# A minibinder for a Bacteroidota helix-turn-helix motif

The binder covers a long stretch of a helix-turn-helix motif from Bacteroidota. This surface runs from the target's N-terminal helices, where leucines mix with charged residues, along an extended loop, to a central helix and the segment near the C-terminus. The starting binder has 65 residues and four helices. All structures and binding effects described here are predicted by computation, and none is measured.

Target sequence: MSTVTVQVIKTEADYQEALRRLRQLLNAPQDTPEGDEADVLTLLITAYEDKHVHIEPADPVEVIKLAMDQKDLKQADLAPYMGGRTRVSEVLNRKRGLTKSMIISLSKAFDIPVEALMPKV

Starting binder sequence: SSKSEALEFILYLLEKGDIKSALIIARKFFGLKSEETLIRYLFNNKPDISKESKDKYIELVKKNQ

Predicted starting complex, target first:
Amino acid sequence: MSTVTVQVIKTEADYQEALRRLRQLLNAPQDTPEGDEADVLTLLITAYEDKHVHIEPADPVEVIKLAMDQKDLKQADLAPYMGGRTRVSEVLNRKRGLTKSMIISLSKAFDIPVEALMPKV
Amino acid sequence: SSKSEALEFILYLLEKGDIKSALIIARKFFGLKSEETLIRYLFNNKPDISKESKDKYIELVKKNQ
Repeated sequence: MSTVTVQVIKTEADYQEALRRLRQLLNAPQDTPEGDEADVLTLLITAYEDKHVHIEPADPVEVIKLAMDQKDLKQADLAPYMGGRTRVSEVLNRKRGLTKSMIISLSKAFDIPVEALMPKV
Repeated sequence: SSKSEALEFILYLLEKGDIKSALIIARKFFGLKSEETLIRYLFNNKPDISKESKDKYIELVKKNQ
């Protein structure tokens, strides 16, 4: 029966080692010593990332482009949901914002989470 | 729920082998910033993922560094 070593992650080297260890334990079953270690590592890593790793959230246009690639869609395929091809082009080139109607329509048509299309708060 | 929809989108992206895009969604909805924490979170919150899919996702983490 193994024990879990718990240490605060203080440096980039500590962080990379914690990631390496978690990588070995990704599929460890819940309610096992290895699963408990994985879950403790996740808590410690997340705490470090919240404090030291700053990444800008993706904007809605990036999400739309990703969904287009996912589903092999062209701009013409979006036009019925966005008020025409000109409007699609303007949104994708960031010349025009998404309206509430467009967000709802795209979300329903292409199974995109509504929150992924909402502007940053 | 929007988090449930986000998890389904993440699963779709992982099945395509696109863990980088899956991370984009994970950061927005769950605040997860590393592949390892995303995959562990996913396994804990979607226990019905097949062993075959789980093995595939683990391999993505190992190969996309």

Replacements are always in the binder. Each design is made from the best design so far and compared with it.

## Helix 2 and the edges of the interface

F29A leaves predicted affinity about unchanged and is not carried forward. In helix 2, the phenylalanine rests against target P113, E115 and A116, whereas alanine only grazes E115. Binder A6 now meets target P113 and binder K28 hydrogen-bonds to the backbone of target A58, which may offset the loss of the ring.

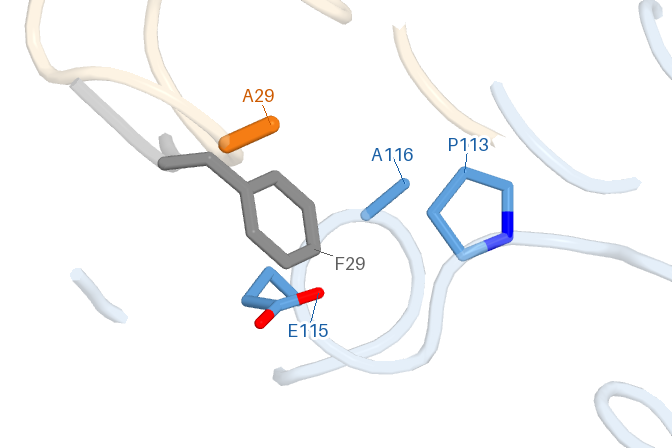
F29A near target P113, E115 and A116, with the old side chain gray, the new one orange and target residues blue. Here and below, any dashes link polar atoms that lie close in one sampled model; the text goes by what most predictions agree on, which may be fewer bonds.

With S21G, predicted affinity rises, and this becomes the best design so far. The helix 2 serine lies against target L66, which glycine hardly reaches. Helix 1 also changes partners: F9 leaves target Q70 for P113, Y12 leaves Q70 for K71, and L13 takes up Q70. Removing the side chain may let the neighboring helix settle more favorably.

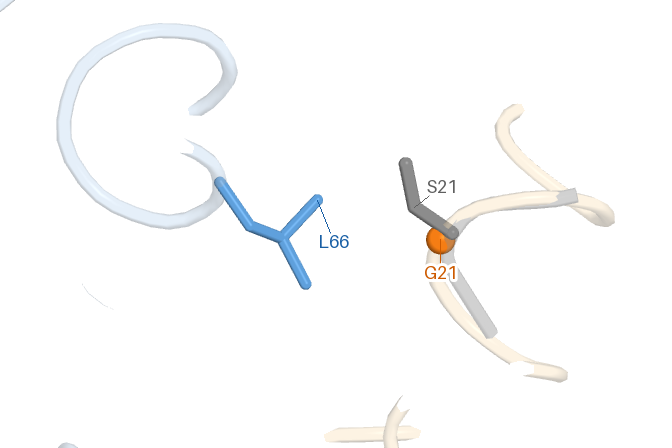
S21G beside target L66.

K51Q is predicted to be harmless but brings no gain, so it is dropped. The helix 4 lysine has no lasting contact with the target, and glutamine merely brushes target N27.

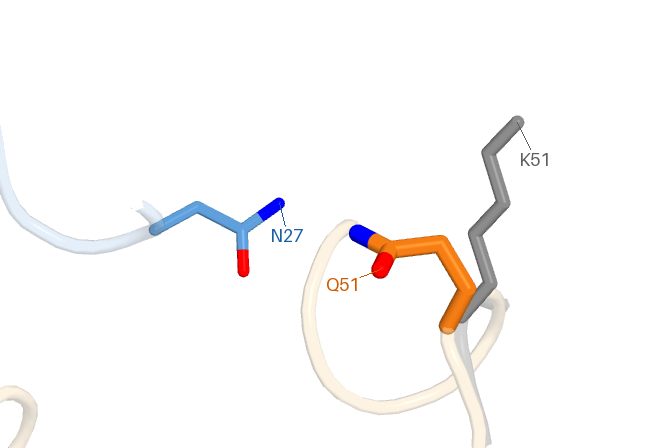
K51Q near target N27.

K16R and K62Q together score level with the best design so far, and neither is kept. In helix 1, arginine hydrogen-bonds to target Q70, including its backbone, where lysine made only glancing contact. In helix 4, glutamine lies against target R23 just as lysine did. The added hydrogen bonding yields no net benefit in this pairing.

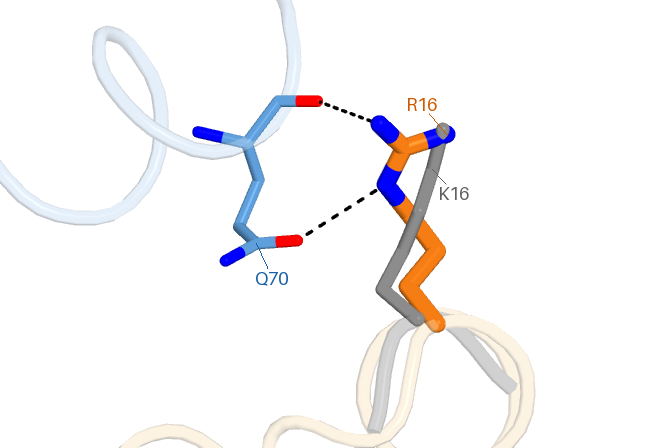
K16R beside target Q70.

K46R makes no appreciable difference to predicted affinity and is set aside. Neither side chain at this loop position engages the target consistently, and the charge is the same.

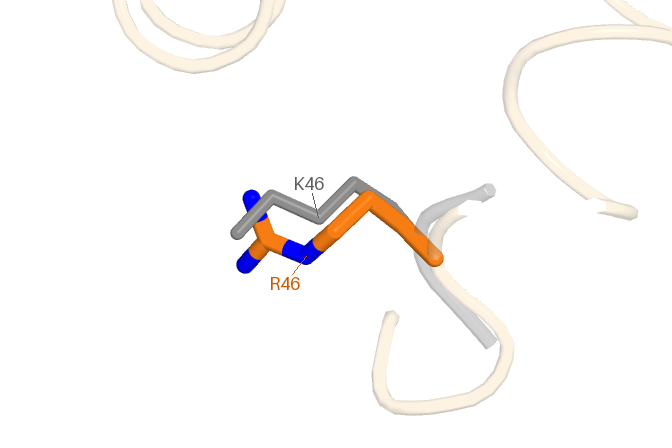
K46R, with no target residue close enough to be drawn.

## Helix 3 against the target's N-terminal helices

E36Q is predicted to be neutral and is not retained. Glutamate lies along target L19, L22 and R23, forming a salt bridge with the arginine. Glutamine gives up that bridge but preserves the packing and hydrogen-bonds to the backbone of target L19. The negative charge therefore seems dispensable when a similarly shaped polar residue takes its place.

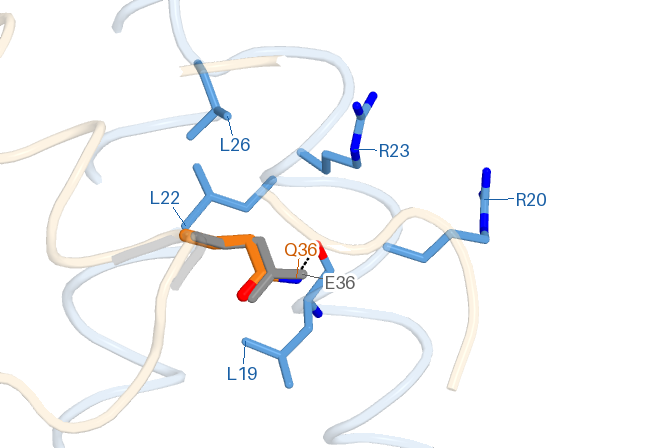
E36Q among target L19, L22 and R23.

R40K is predicted to destabilize the complex, so arginine stays. Arginine lies against target L22, L26 and A38, pairs with D39, and hydrogen-bonds to the backbone of L26, A28 and G35. Lysine keeps the salt bridge and touches target A38 and T42, but loses the leucine contacts and the backbone bonds. The site appears to need the broad guanidinium group, which can donate hydrogen bonds in several directions.

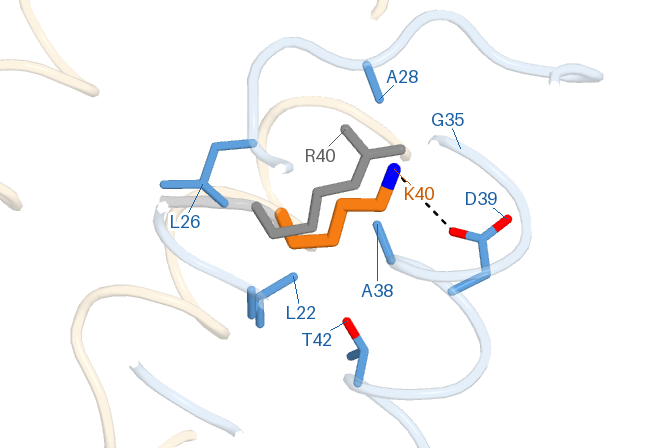
R40K with target L22, L26, A28, G35, A38, D39 and T42.

## The flanking helices 1, 2 and 4

Y12E combined with R27F scores above the best design so far, and both are carried forward. In helix 1, tyrosine only leaned on target K71, while glutamate forms a salt bridge with it and hydrogen-bonds to Q70. In helix 2, phenylalanine keeps arginine's contact with target I55 and adds P57, a nonpolar pair suited to a ring. Binder K16 also pairs with target D72, and binder D18 no longer sits close to the like-charged target D69. The gain cannot be assigned to either replacement alone.

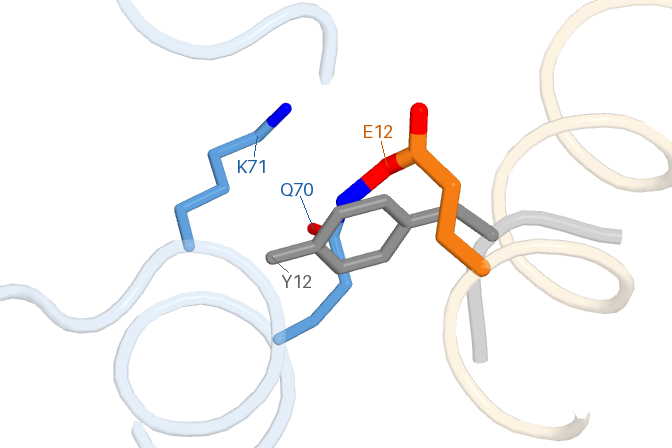
Y12E beside target Q70 and K71.

After K54R, predicted affinity holds steady, and the replacement is not adopted. From helix 4, arginine rests against and hydrogen-bonds to target N27, which lysine scarcely reached. Binder I58 meets N27 too. These contacts may be too exposed to water to add much.

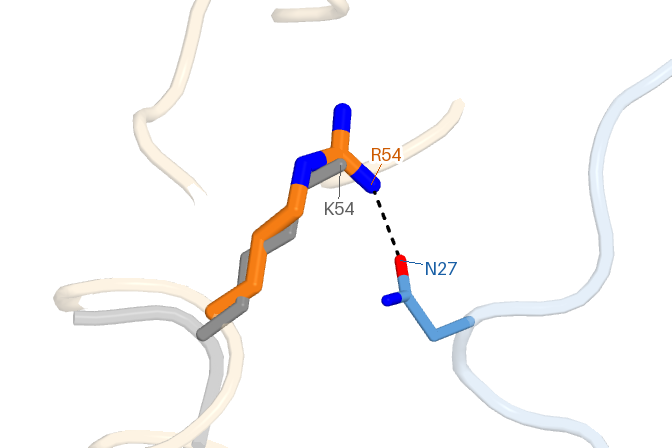
K54R beside target N27.

F29A, now made alongside G21, E12 and F27, is predicted to stabilize the complex and becomes part of the best design so far. As before, the ring's contacts with target P113, E115 and A116 shrink to a light touch on E115, and binder A6 reaches P113. This time binder F9 also gains target K71, and binder K28 hydrogen-bonds to the backbone of target A116. Since the same replacement was neutral earlier, the space it frees seems useful only in some surroundings.

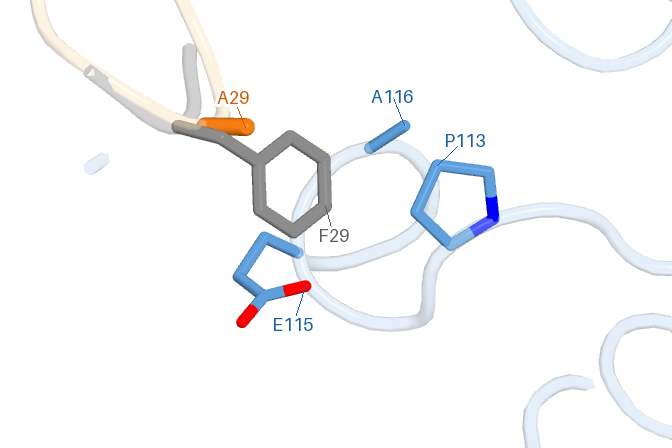
F29A near target P113, E115 and A116.

S2R neither raises nor lowers predicted affinity appreciably, and serine is retained. Its hydrogen bond from the start of helix 1 to target E115 disappears, and arginine finds no stable partner despite that nearby acid. The bond probably contributes little.

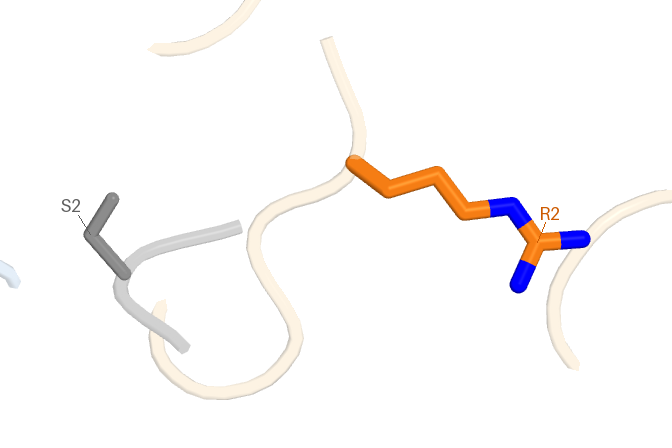
S2R, with the old binder laid onto the new pose and no target residue close enough to be drawn.

## From helix 2 through the loop to helix 3

When K28I and E36K are introduced together, predicted affinity falls, and both are discarded. K28 hydrogen-bonds to the backbone of target A58, A116 and M118, whereas isoleucine can only rest against E115 and A116. At position 36, lysine keeps the packing with target L19, L22 and R23, but puts a positive charge where the salt bridge to R23 was. E36Q suggests that losing the bridge is tolerable, so the lost backbone bonds, the reversed charge or both may be responsible.

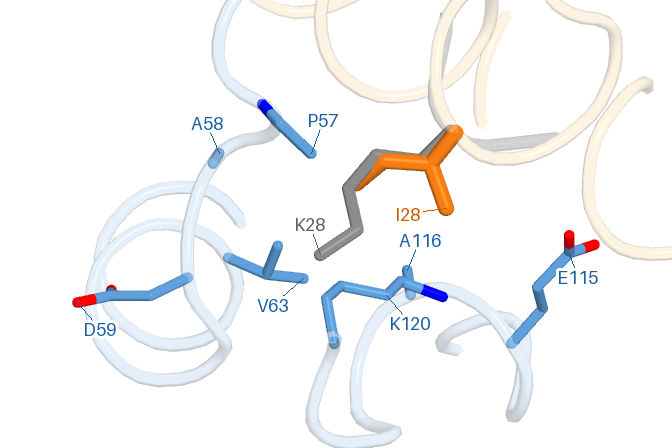
K28I near target A58, E115 and A116.

K33L is predicted to be very harmful and is rejected. This loop lysine lies along target E49, V53 and I55 and hydrogen-bonds to the backbone of E49 and V53. Leucine touches the same residues but cannot make those bonds, and binder F27 loses target I55. The large penalty suggests that the amino group anchors the loop to backbone carbonyls, a role that nonpolar contact cannot fill.

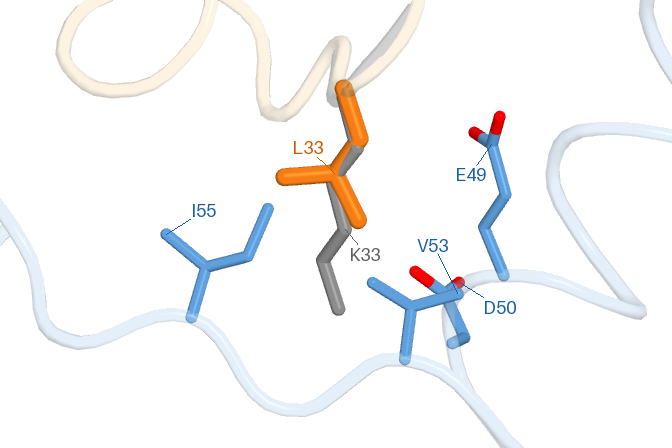
K33L with target E49, D50, V53 and I55.

## Side chains along helices 1 and 2

E12D is predicted to be harmless, though no improvement, so glutamate remains. The shorter aspartate loses the salt bridge to target K71 and only skims Q70, while binder F9 shifts from K71 to Q70. That bridge is apparently not essential, which cautions against crediting it with the gain from Y12E and R27F.

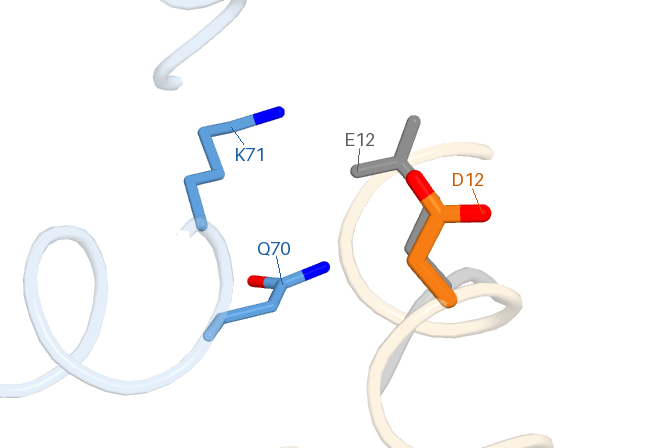
E12D near target Q70 and K71.

F27I scores about the same as the best design so far and is not taken up. Isoleucine covers target I55 and P57 as phenylalanine does, suggesting that this patch accepts aliphatic and aromatic side chains alike.

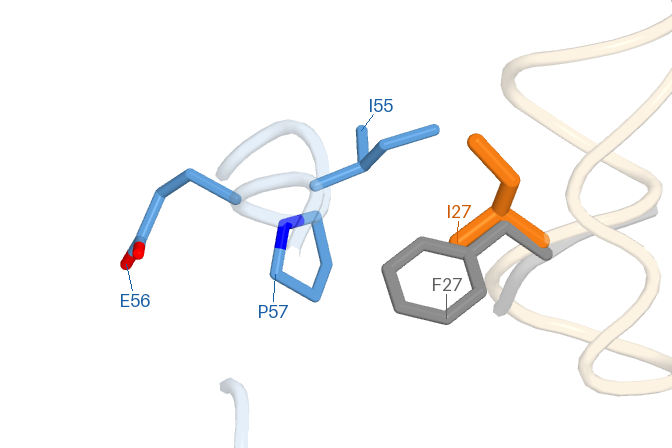
F27I beside target I55, E56 and P57.

F9L with V61R causes a steep fall in predicted affinity, and neither is kept. From helix 1, F9 sits among target A67, K71, I112 and P113, while the smaller leucine contacts only Q70. In helix 4, valine lies against target R23 and L26; arginine loses that packing and brings its positive charge close to R23. Either an emptied hydrophobic site or charge repulsion could account for the fall.

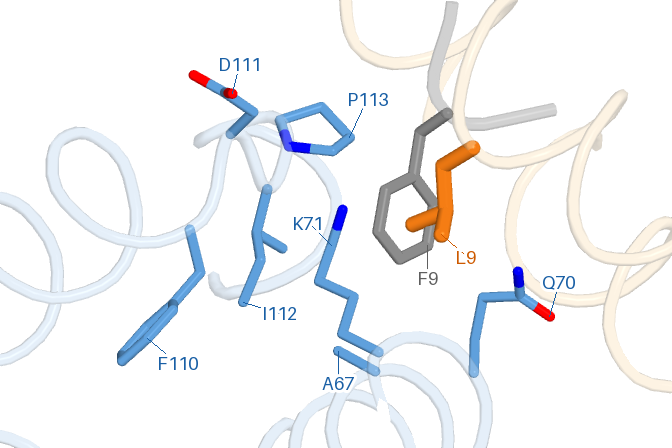
F9L with target A67, Q70, K71, I112 and P113.

E5M has no clear effect on predicted affinity and is left out. Glutamate in helix 1 touches target P113, and methionine extends the contact to D111 and I112. The contacts do not explain why this wider coverage brings no gain.

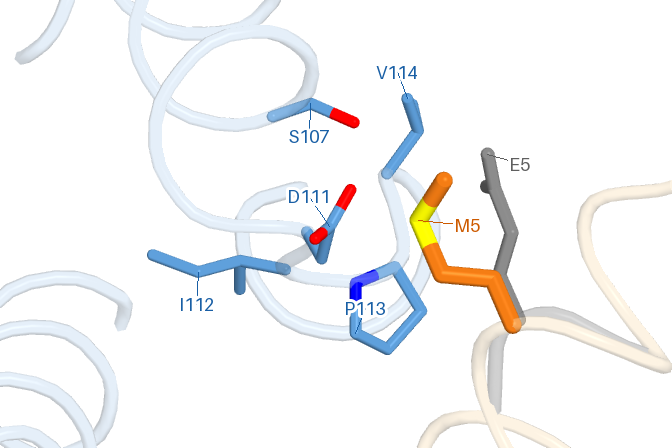
E5M beside target D111, I112 and P113.

The pair F9Q and S34Y scores far below the best design so far and is rejected. The binder can no longer be placed reliably on the target, so its new contacts are unknown. Glutamine puts a polar amide where the ring met target A67, K71, I112 and P113, and tyrosine adds bulk where the loop serine hydrogen-bonded to target E49. Both designs that replace F9 fare badly, but each carries another replacement.

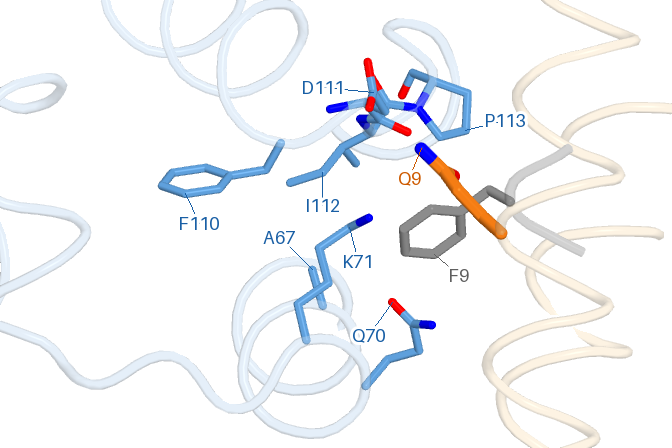
F9Q laid onto the earlier design's pose, near target A67, K71, I112 and P113.

## What the target wants from a binder

The best design overall carries Y12E, S21G, R27F and F29A. It scores far above the starting binder, and its interface is predicted with confidence.

Final binder sequence: SSKSEALEFILELLEKGDIKGALIIAFKAFGLKSEETLIRYLFNNKPDISKESKDKYIELVKKNQ

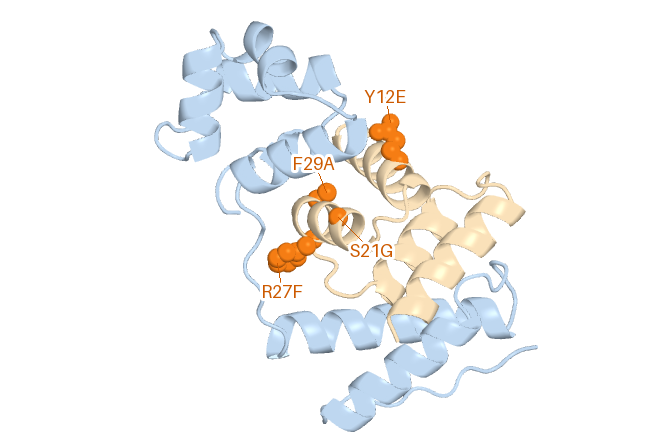
The final complex, with the target pale blue, the binder pale orange and side chains that differ from the start as orange spheres.

The predictions most clearly favor basic side chains that reach the target's backbone: lysine at binder position 33 for target E49 and V53, and arginine at 40 for target L26, A28 and G35. Binder K28 may play a similar role. Phenylalanine at 9, facing target A67, I112 and P113, and valine at 61, facing target R23 and L26, also seem worth preserving, although none of these three was replaced alone.

In helix 2, the predictions favor glycine at 21, a nonpolar residue at 27 against target I55 and P57, and, with the other retained replacements present, alanine at 29. Position 12 accepts either acid, and position 36 accepts glutamate or glutamine. They argue against removing backbone hydrogen bonds, even by a conservative replacement, and more tentatively against adding positive charge near target R23. Extra contacts at the rim, as from binder positions 5 and 54, bring no predicted benefit.